The target is the ribonuclease VapC from Acidobacteriota, and the binder is a 120-residue nanobody (VHH). The site spans the end of a target helix, the loop that follows it, and neighbouring strands near the N-terminus. All structures and binding outcomes here come from computation, not from measurement.

Target sequence: MTSILIDSDILIEVSRGRDAGLVTKWDSLARSQAVLVCSPVTVAELWHGARPQEHKILEDLFAVIQCVPIDLEIGRRAGDYLRVFAKSHSVELGDALIAATASLHGLELWTRNRRHYPMKGLAFF

Starting design: EVQLVESGGGLVQAGGSLRLSCAASGFTIDGKNSYWYRQAPGKEREWVAAIFSSGNTLYADSVKGRFTISRDNSKNTVYLQMNSLKPEDTAVYYCNVNSVSGGGPGENYWGQGTQVTVSS

Co-folded model of the target and the binder:
Amino acid sequence: MTSILIDSDILIEVSRGRDAGLVTKWDSLARSQAVLVCSPVTVAELWHGARPQEHKILEDLFAVIQCVPIDLEIGRRAGDYLRVFAKSHSVELGDALIAATASLHGLELWTRNRRHYPMKGLAFF
Amino acid sequence: EVQLVESGGGLVQAGGSLRLSCAASGFTIDGKNSYWYRQAPGKEREWVAAIFSSGNTLYADSVKGRFTISRDNSKNTVYLQMNSLKPEDTAVYYCNVNSVSGGGPGENYWGQGTQVTVSS
């Protein structure tokens, strides 16, 4: 059993149901013994982009996902990532915080856009 | 030989407390993620609590405020302090310790379980 940190692009796609394979993978994980986690960054991104008719779907998704808080240590590591990768790979603050959360807590990162995560040592789901 | 051994289970009245221990041998828990799961008769195993390699903790909503997961790296042991126990907490409790690898399968160890029975 692993802890899976779920990036915004995955949850956006799950909430809209357009990729059947990804929805099936989500359904399998949600019924499994895996510990599903997300960042406050992801929560903010989903609610920012949500239409009113999507609120119920998002509430249901976040009911089975545990939010991992961002603390000083995550912030420091994200800052280190930005110092190295912000210009070279266009890594934004949100990506850096998610990467730092994954690496610091030993989580597998589930994302469709690995190019956002050039940091070495990240485990991907 | 690699083992996780849970102990500390037993019979307790509702409102009571128990402390479960999960002692690891053959590997170190430092640097790994540790979890408690439970399985009631006829039900699927469910996650209860996690303590990450960082020391950060997470809890299932059903146990928040009542259970505390902790780790003592010097004793290579994970604990679950269970307070304000309810009959619904009756289950076999399992310890799990795992880690991830960026290039392949990580480590994943399970204990044999310890029974907790909460009477009303």

Residues are numbered sequentially along each chain, not by an antibody scheme. At the start, the binder's CDR1 and CDR2 gather around target H105, its framework lies against target Q33, V35 and Q66, and CDR3 reaches target M1, E108 and A123. Substitutions are always in the binder, and each mutant is built on the best design so far and compared with it.

## Mutant 1

The predicted consequence of F52→I + L58→I is greatly weakened binding. In the starting CDR2, F52 rests on target H105 and L107, and L58 on target Q66. The mutant has no reliable pose, so its contacts are unknown. Both positions stay hydrophobic, which suggests that shape matters, but this pair alone cannot show where.

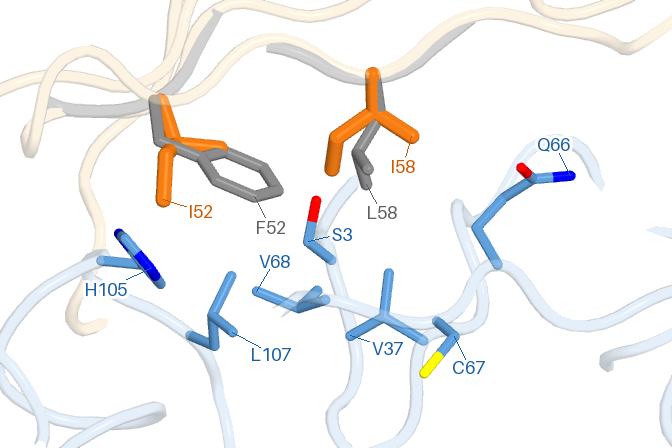
F52→I + L58→I laid onto the earlier pose near target Q66, H105 and L107, with old side chains gray, new ones orange and target residues blue. In every panel, a dashed line is a polar contact in that particular model; the discussion ignores those that don't recur across predictions.

## Mutant 2

With Y35→F + G102→Y, the modelled complex seems far more loosely bound. Binder Y35, in CDR1, hydrogen-bonds to target S3 and lies against target V35, while G102 in CDR3 only grazes target L122 and A123. No dependable pose emerges. Either the missing hydroxyl or the bulky ring replacing glycine could be responsible.

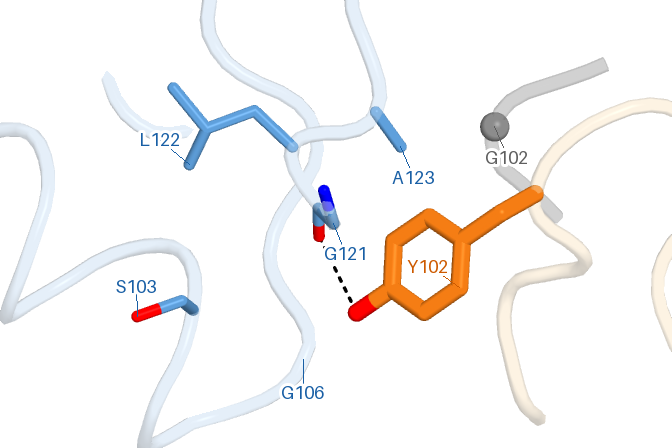
G102→Y beside target G121, L122 and A123.

## Mutant 3

Under S53→D, interaction with the target is predicted to be strongly disfavoured. S53 in CDR2 just brushes target L104, H105 and G106, and the mutant cannot be placed with confidence. Backbone carbonyls tend to be exposed where a helix ends, so a carboxylate here may meet repulsion.

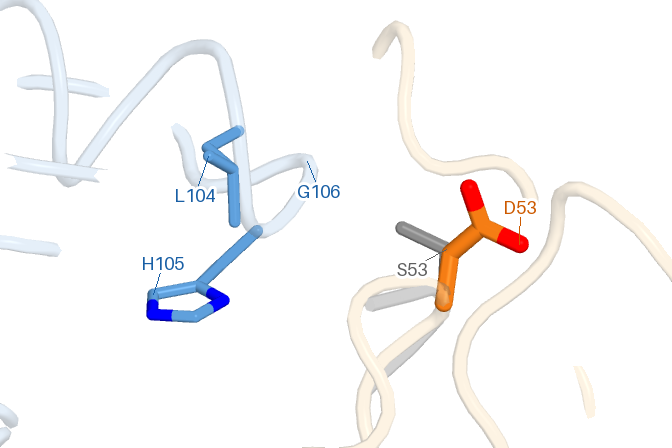
S53→D laid onto the earlier pose, beside target L104, H105 and G106.

## Mutant 4

The Y35→Q mutant is expected to bind much less tightly than the best design so far, and it finds no convincing pose. Glutamine can hydrogen-bond, but it probably cannot both reach target S3 and cover target V35 as the rigid tyrosine does. The starting design still stands.

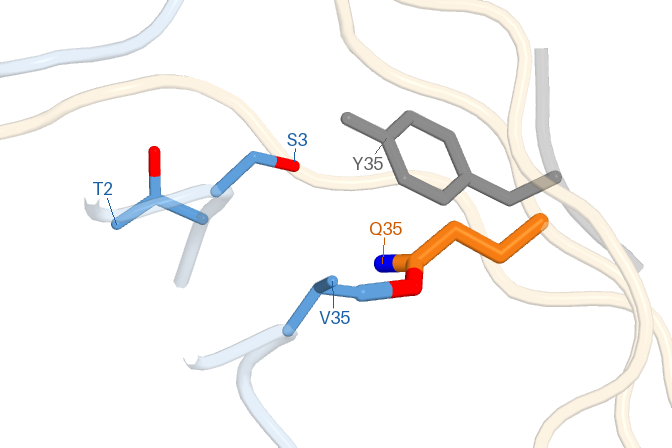
Y35→Q near target T2, S3 and V35.

## Mutant 5

Due to L58→I, the predicted interaction is reinforced, and the substitution is kept. Leucine sits against target Q66, whereas isoleucine only skims target V35, V37, Q66 and C67, so the contacts do not explain the gain. Since this substitution helps alone, F52→I is the likely source of the loss in mutant 1.

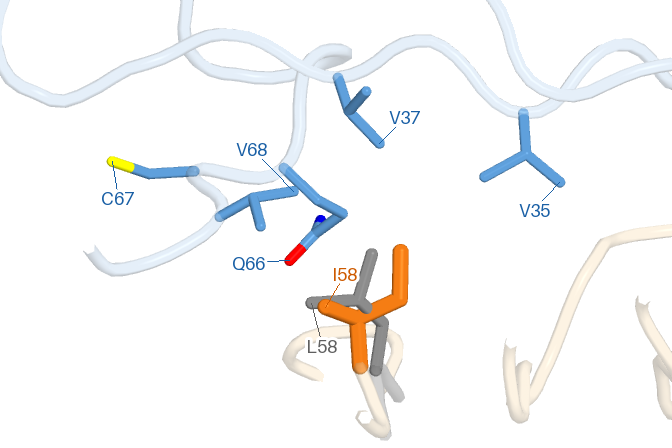
L58→I near target V35, V37, Q66 and C67.

## Mutant 6

The computed consequence of S53→K is greatly strengthened binding. Where serine hardly makes contact, lysine hydrogen-bonds to the backbone of target S103 and lies along target H105 and G106. Binder N98 also gains contact with target T2.

A long, positive side chain plausibly suits the carbonyls at the helix end, which would also account for the result with aspartate. K53 is carried forward alongside I58.

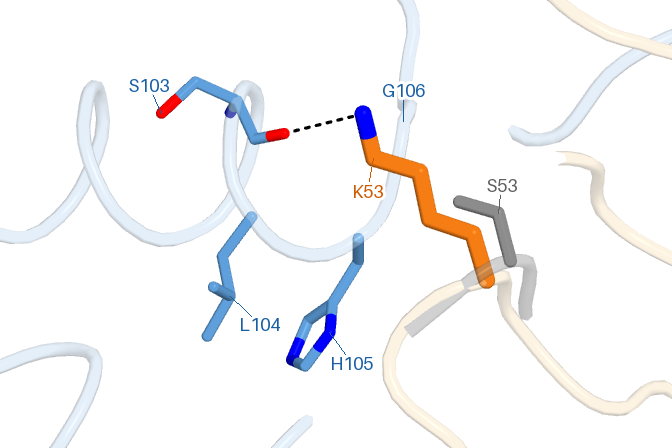
S53→K beside target S103, L104, H105 and G106.

## Mutant 7

With P105→G, the modelled complex seems about as tightly bound. This CDR3 position makes no lasting contact with the target as either residue, and the added flexibility appears to matter little. The binder keeps P105.

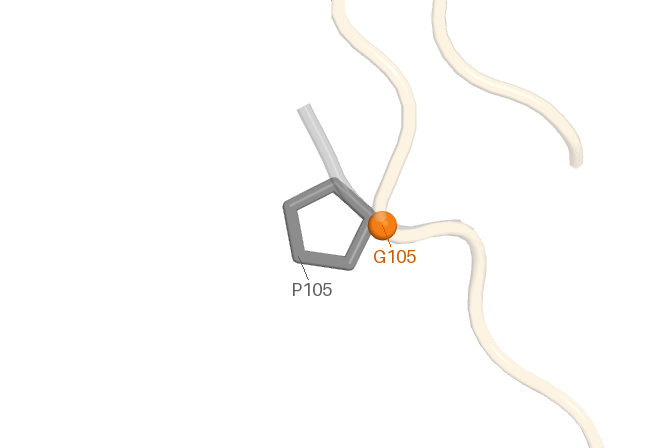
P105→G, with no target residue close enough to be drawn.

## Mutant 8

Under F52→K + S54→L, the predicted interaction is heavily disfavoured. Both CDR2 residues lie against target H105, with F52 also meeting target L107 and S54 supplying a hydrogen bond to the histidine. The mutant gives no trustworthy pose. It removes a ring and a hydroxyl together, so their effects cannot be separated, and neither substitution is kept.

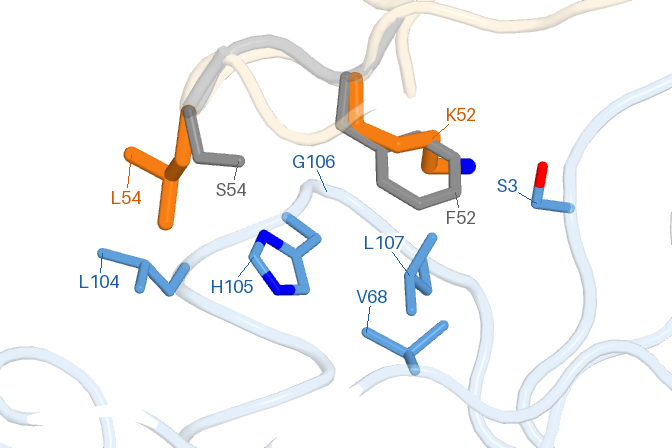
F52→K + S54→L laid onto the earlier pose, near target L104, H105 and L107.

## Mutant 9

The N56→Y + I58→L mutant is predicted to bind more tightly than the best design so far, and replaces it. In CDR2, N56 touches only target H105, while tyrosine retains that contact and extends over target V68 and P69. Position 58, now back to its original leucine, contacts target Q66 both before and after.

A ring covering valine and proline is a plausible source of the gain, although the two substitutions are not tested separately in this background.

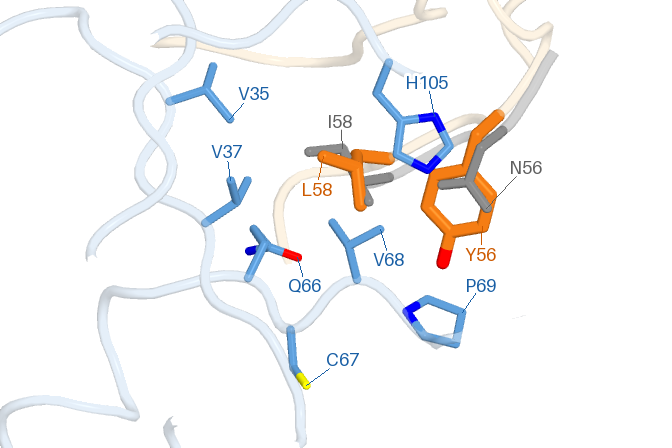
N56→Y + I58→L near target Q66, V68, P69 and H105.

## Mutant 10

Due to S101→R, the computed interaction is essentially undisturbed. Serine and arginine alike only graze target A123 from CDR3. The added charge apparently finds no partner, and S101 stays.

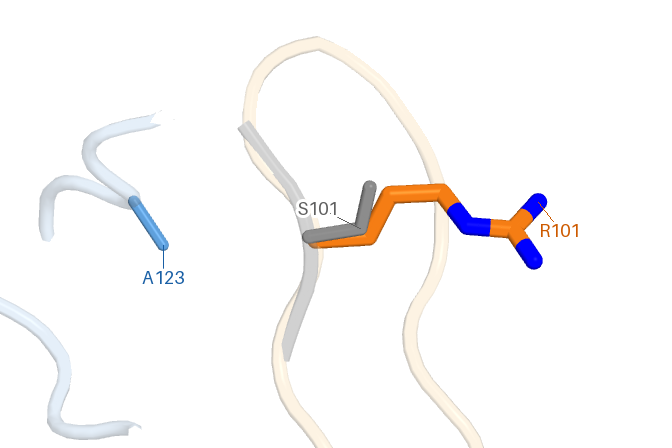
S101→R near target A123.

## Mutant 11

The predicted consequence of F52→Y + S101→Y is preserved binding. Y52 retains the phenylalanine's contacts with target S3, H105 and L107 and adds a hydrogen bond to S3, while Y101 remains at the fringe of target A123.

Elsewhere, binder L58 loses target Q66 and binder V100 loses target G106, which may offset the new bond. A second aromatic residue seems acceptable at 52, but the pair is not adopted.

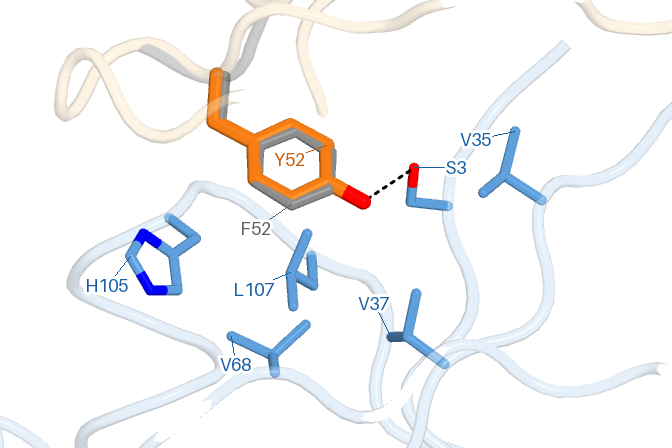
F52→Y near target S3, H105 and L107.

## Mutant 12

With K53→Y + N98→H, the modelled complex seems more loosely bound. Y53 keeps the lysine's contacts, including the hydrogen bond to the target S103 backbone, and adds target L104. In CDR3, H98 keeps target T2 and also touches target M1, hydrogen-bonding to its backbone. Binder Y37 and W110 gain M1 too, while binder S54 stops packing against target H105.

The added contacts bring no benefit. Losing the positive charge at 53 may matter, but either substitution could be the cause.

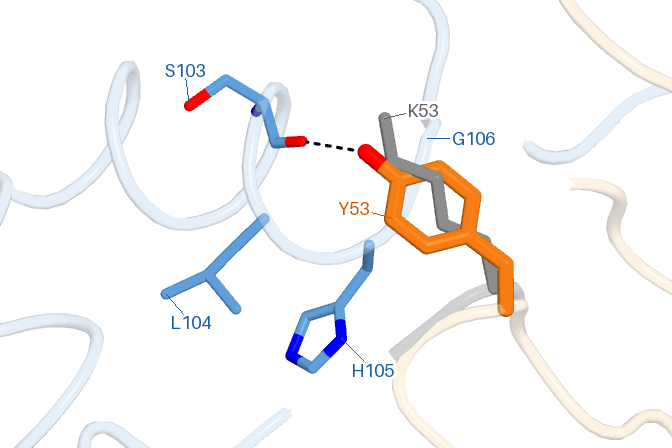
K53→Y beside target S103, L104, H105 and G106.

## Mutant 13

Under F52→Q, interaction with the target is expected to be sharply disfavoured. The phenyl ring fits against target S3, H105 and L107, and with glutamine no credible pose remains. A flexible amide is probably a poor replacement for a flat surface against histidine and leucine.

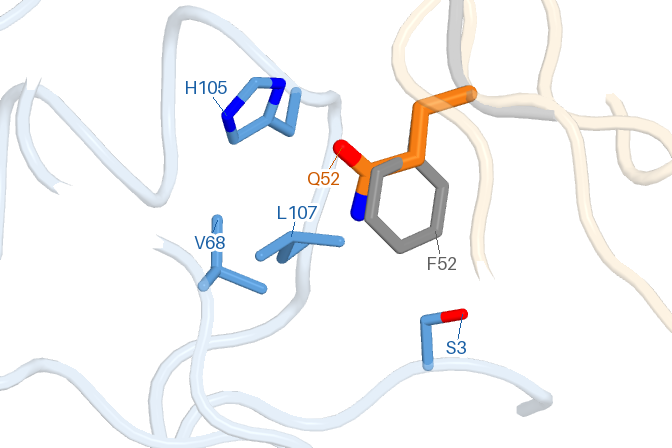
F52→Q laid onto the earlier pose, near target S3, H105 and L107.

## Mutant 14

The N33→L mutant is predicted to bind far less tightly than the best design so far. Binder N33, in CDR1, hydrogen-bonds to the backbone of target H105 and G106, whereas leucine merely rests on G106. Binder K53 loses its bond to target S103 and forms a backbone-to-backbone one with target H105, and binder V100 loses target G106.

Leucine is similar in size to asparagine, so the amide itself seems to be what anchors this region.

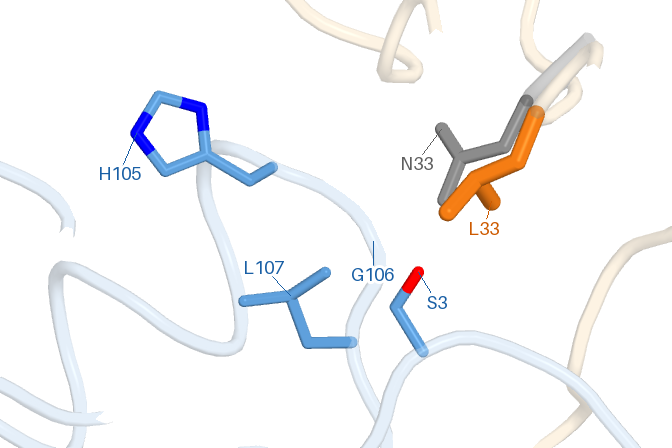
N33→L near target H105, G106 and L107.

## Mutant 15

Due to G102→P, the predicted interaction is left about as it was. Glycine only skirts target G121, L122 and A123, while proline settles against G121 and L122, and binder V100 gains target L107. Closer packing at this edge seems to add little, so G102 is retained.

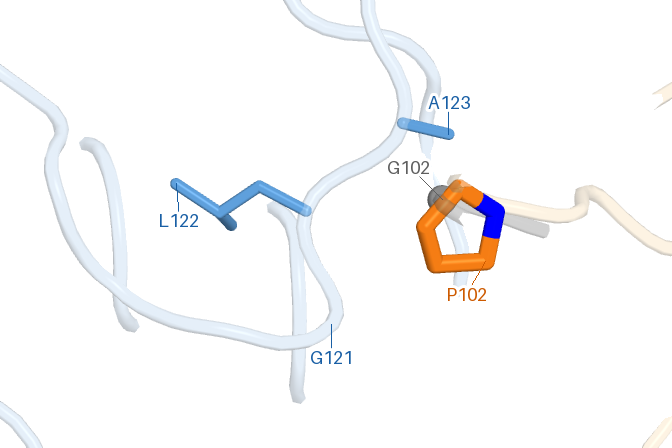
G102→P beside target G121, L122 and A123.

## Mutant 16

The computed consequence of F52→N is severely weakened binding, with no reliable pose. Asparagine is short and polar, and presumably cannot fill the space against target S3, H105 and L107. Among mutants at this position, only the one retaining an aromatic ring holds its predicted binding.

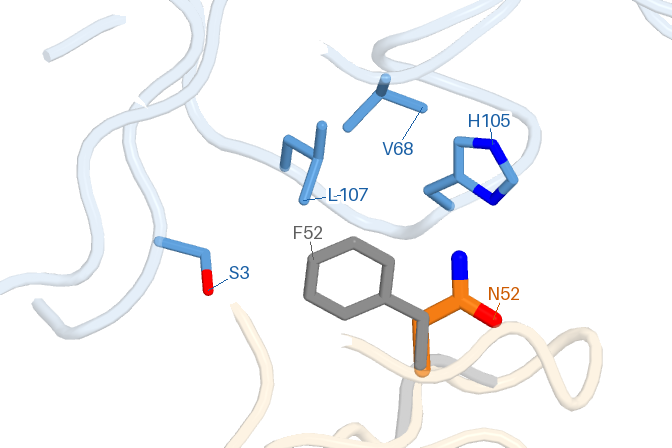
F52→N laid onto the earlier pose, near target S3, H105 and L107.

## Mutant 17

With S54→Y + N96→P, the modelled complex seems much more loosely bound. S54 touches target L104 and H105 and hydrogen-bonds to the latter, but Y54 keeps only L104. At the base of CDR3, N96 has no steady contact, whereas P96 meets target M1, as binder Y35 and Y37 now do. Binder V100 loses target G106, E108 and A123.

The lost bond to histidine could explain the result, as could a proline-induced shift of CDR3.

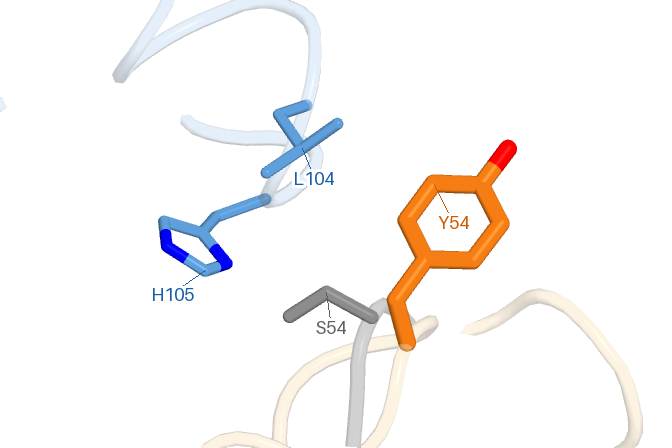
S54→Y beside target L104 and H105.

## The best design

The best design overall is mutant 9, which differs from the start by S53→K + N56→Y. It has a confidently modelled interface and is predicted to bind far more tightly than the starting design.

Final design: EVQLVESGGGLVQAGGSLRLSCAASGFTIDGKNSYWYRQAPGKEREWVAAIFKSGYTLYADSVKGRFTISRDNSKNTVYLQMNSLKPEDTAVYYCNVNSVSGGGPGENYWGQGTQVTVSS

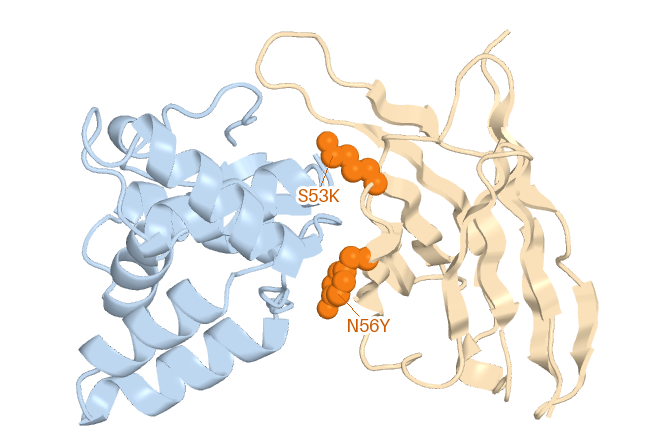
The whole final complex, with the target pale blue, the binder pale orange and the side chains that differ from the start as orange spheres.

## What this target wants

The predictions favour a binder that surrounds target H105 and the helix end. They call for an aromatic ring at binder position 52, against target S3, H105 and L107, and an amide at 33 to hydrogen-bond to the backbone of target H105 and G106. Lysine at 53, reaching the target S103 backbone, gives the clearest single gain. Tyrosine is favoured at binder 35, bridging target S3 and V35.

With less certainty, since the evidence comes from paired substitutions, they favour tyrosine at 56 over target V68 and P69, and a small hydroxyl at 54 for target H105. Leucine or isoleucine serves at 58. Binder Y37, R45 and W47 in the framework and V100 in CDR3 complete the modelled interface but are untested.

The predictions argue against non-aromatic residues at 52, aspartate at 53, leucine at 33 and glutamine at 35. Binder positions 101, 102 and 105 tolerate some change without benefit, and extra contact with target M1 is no sign of improvement.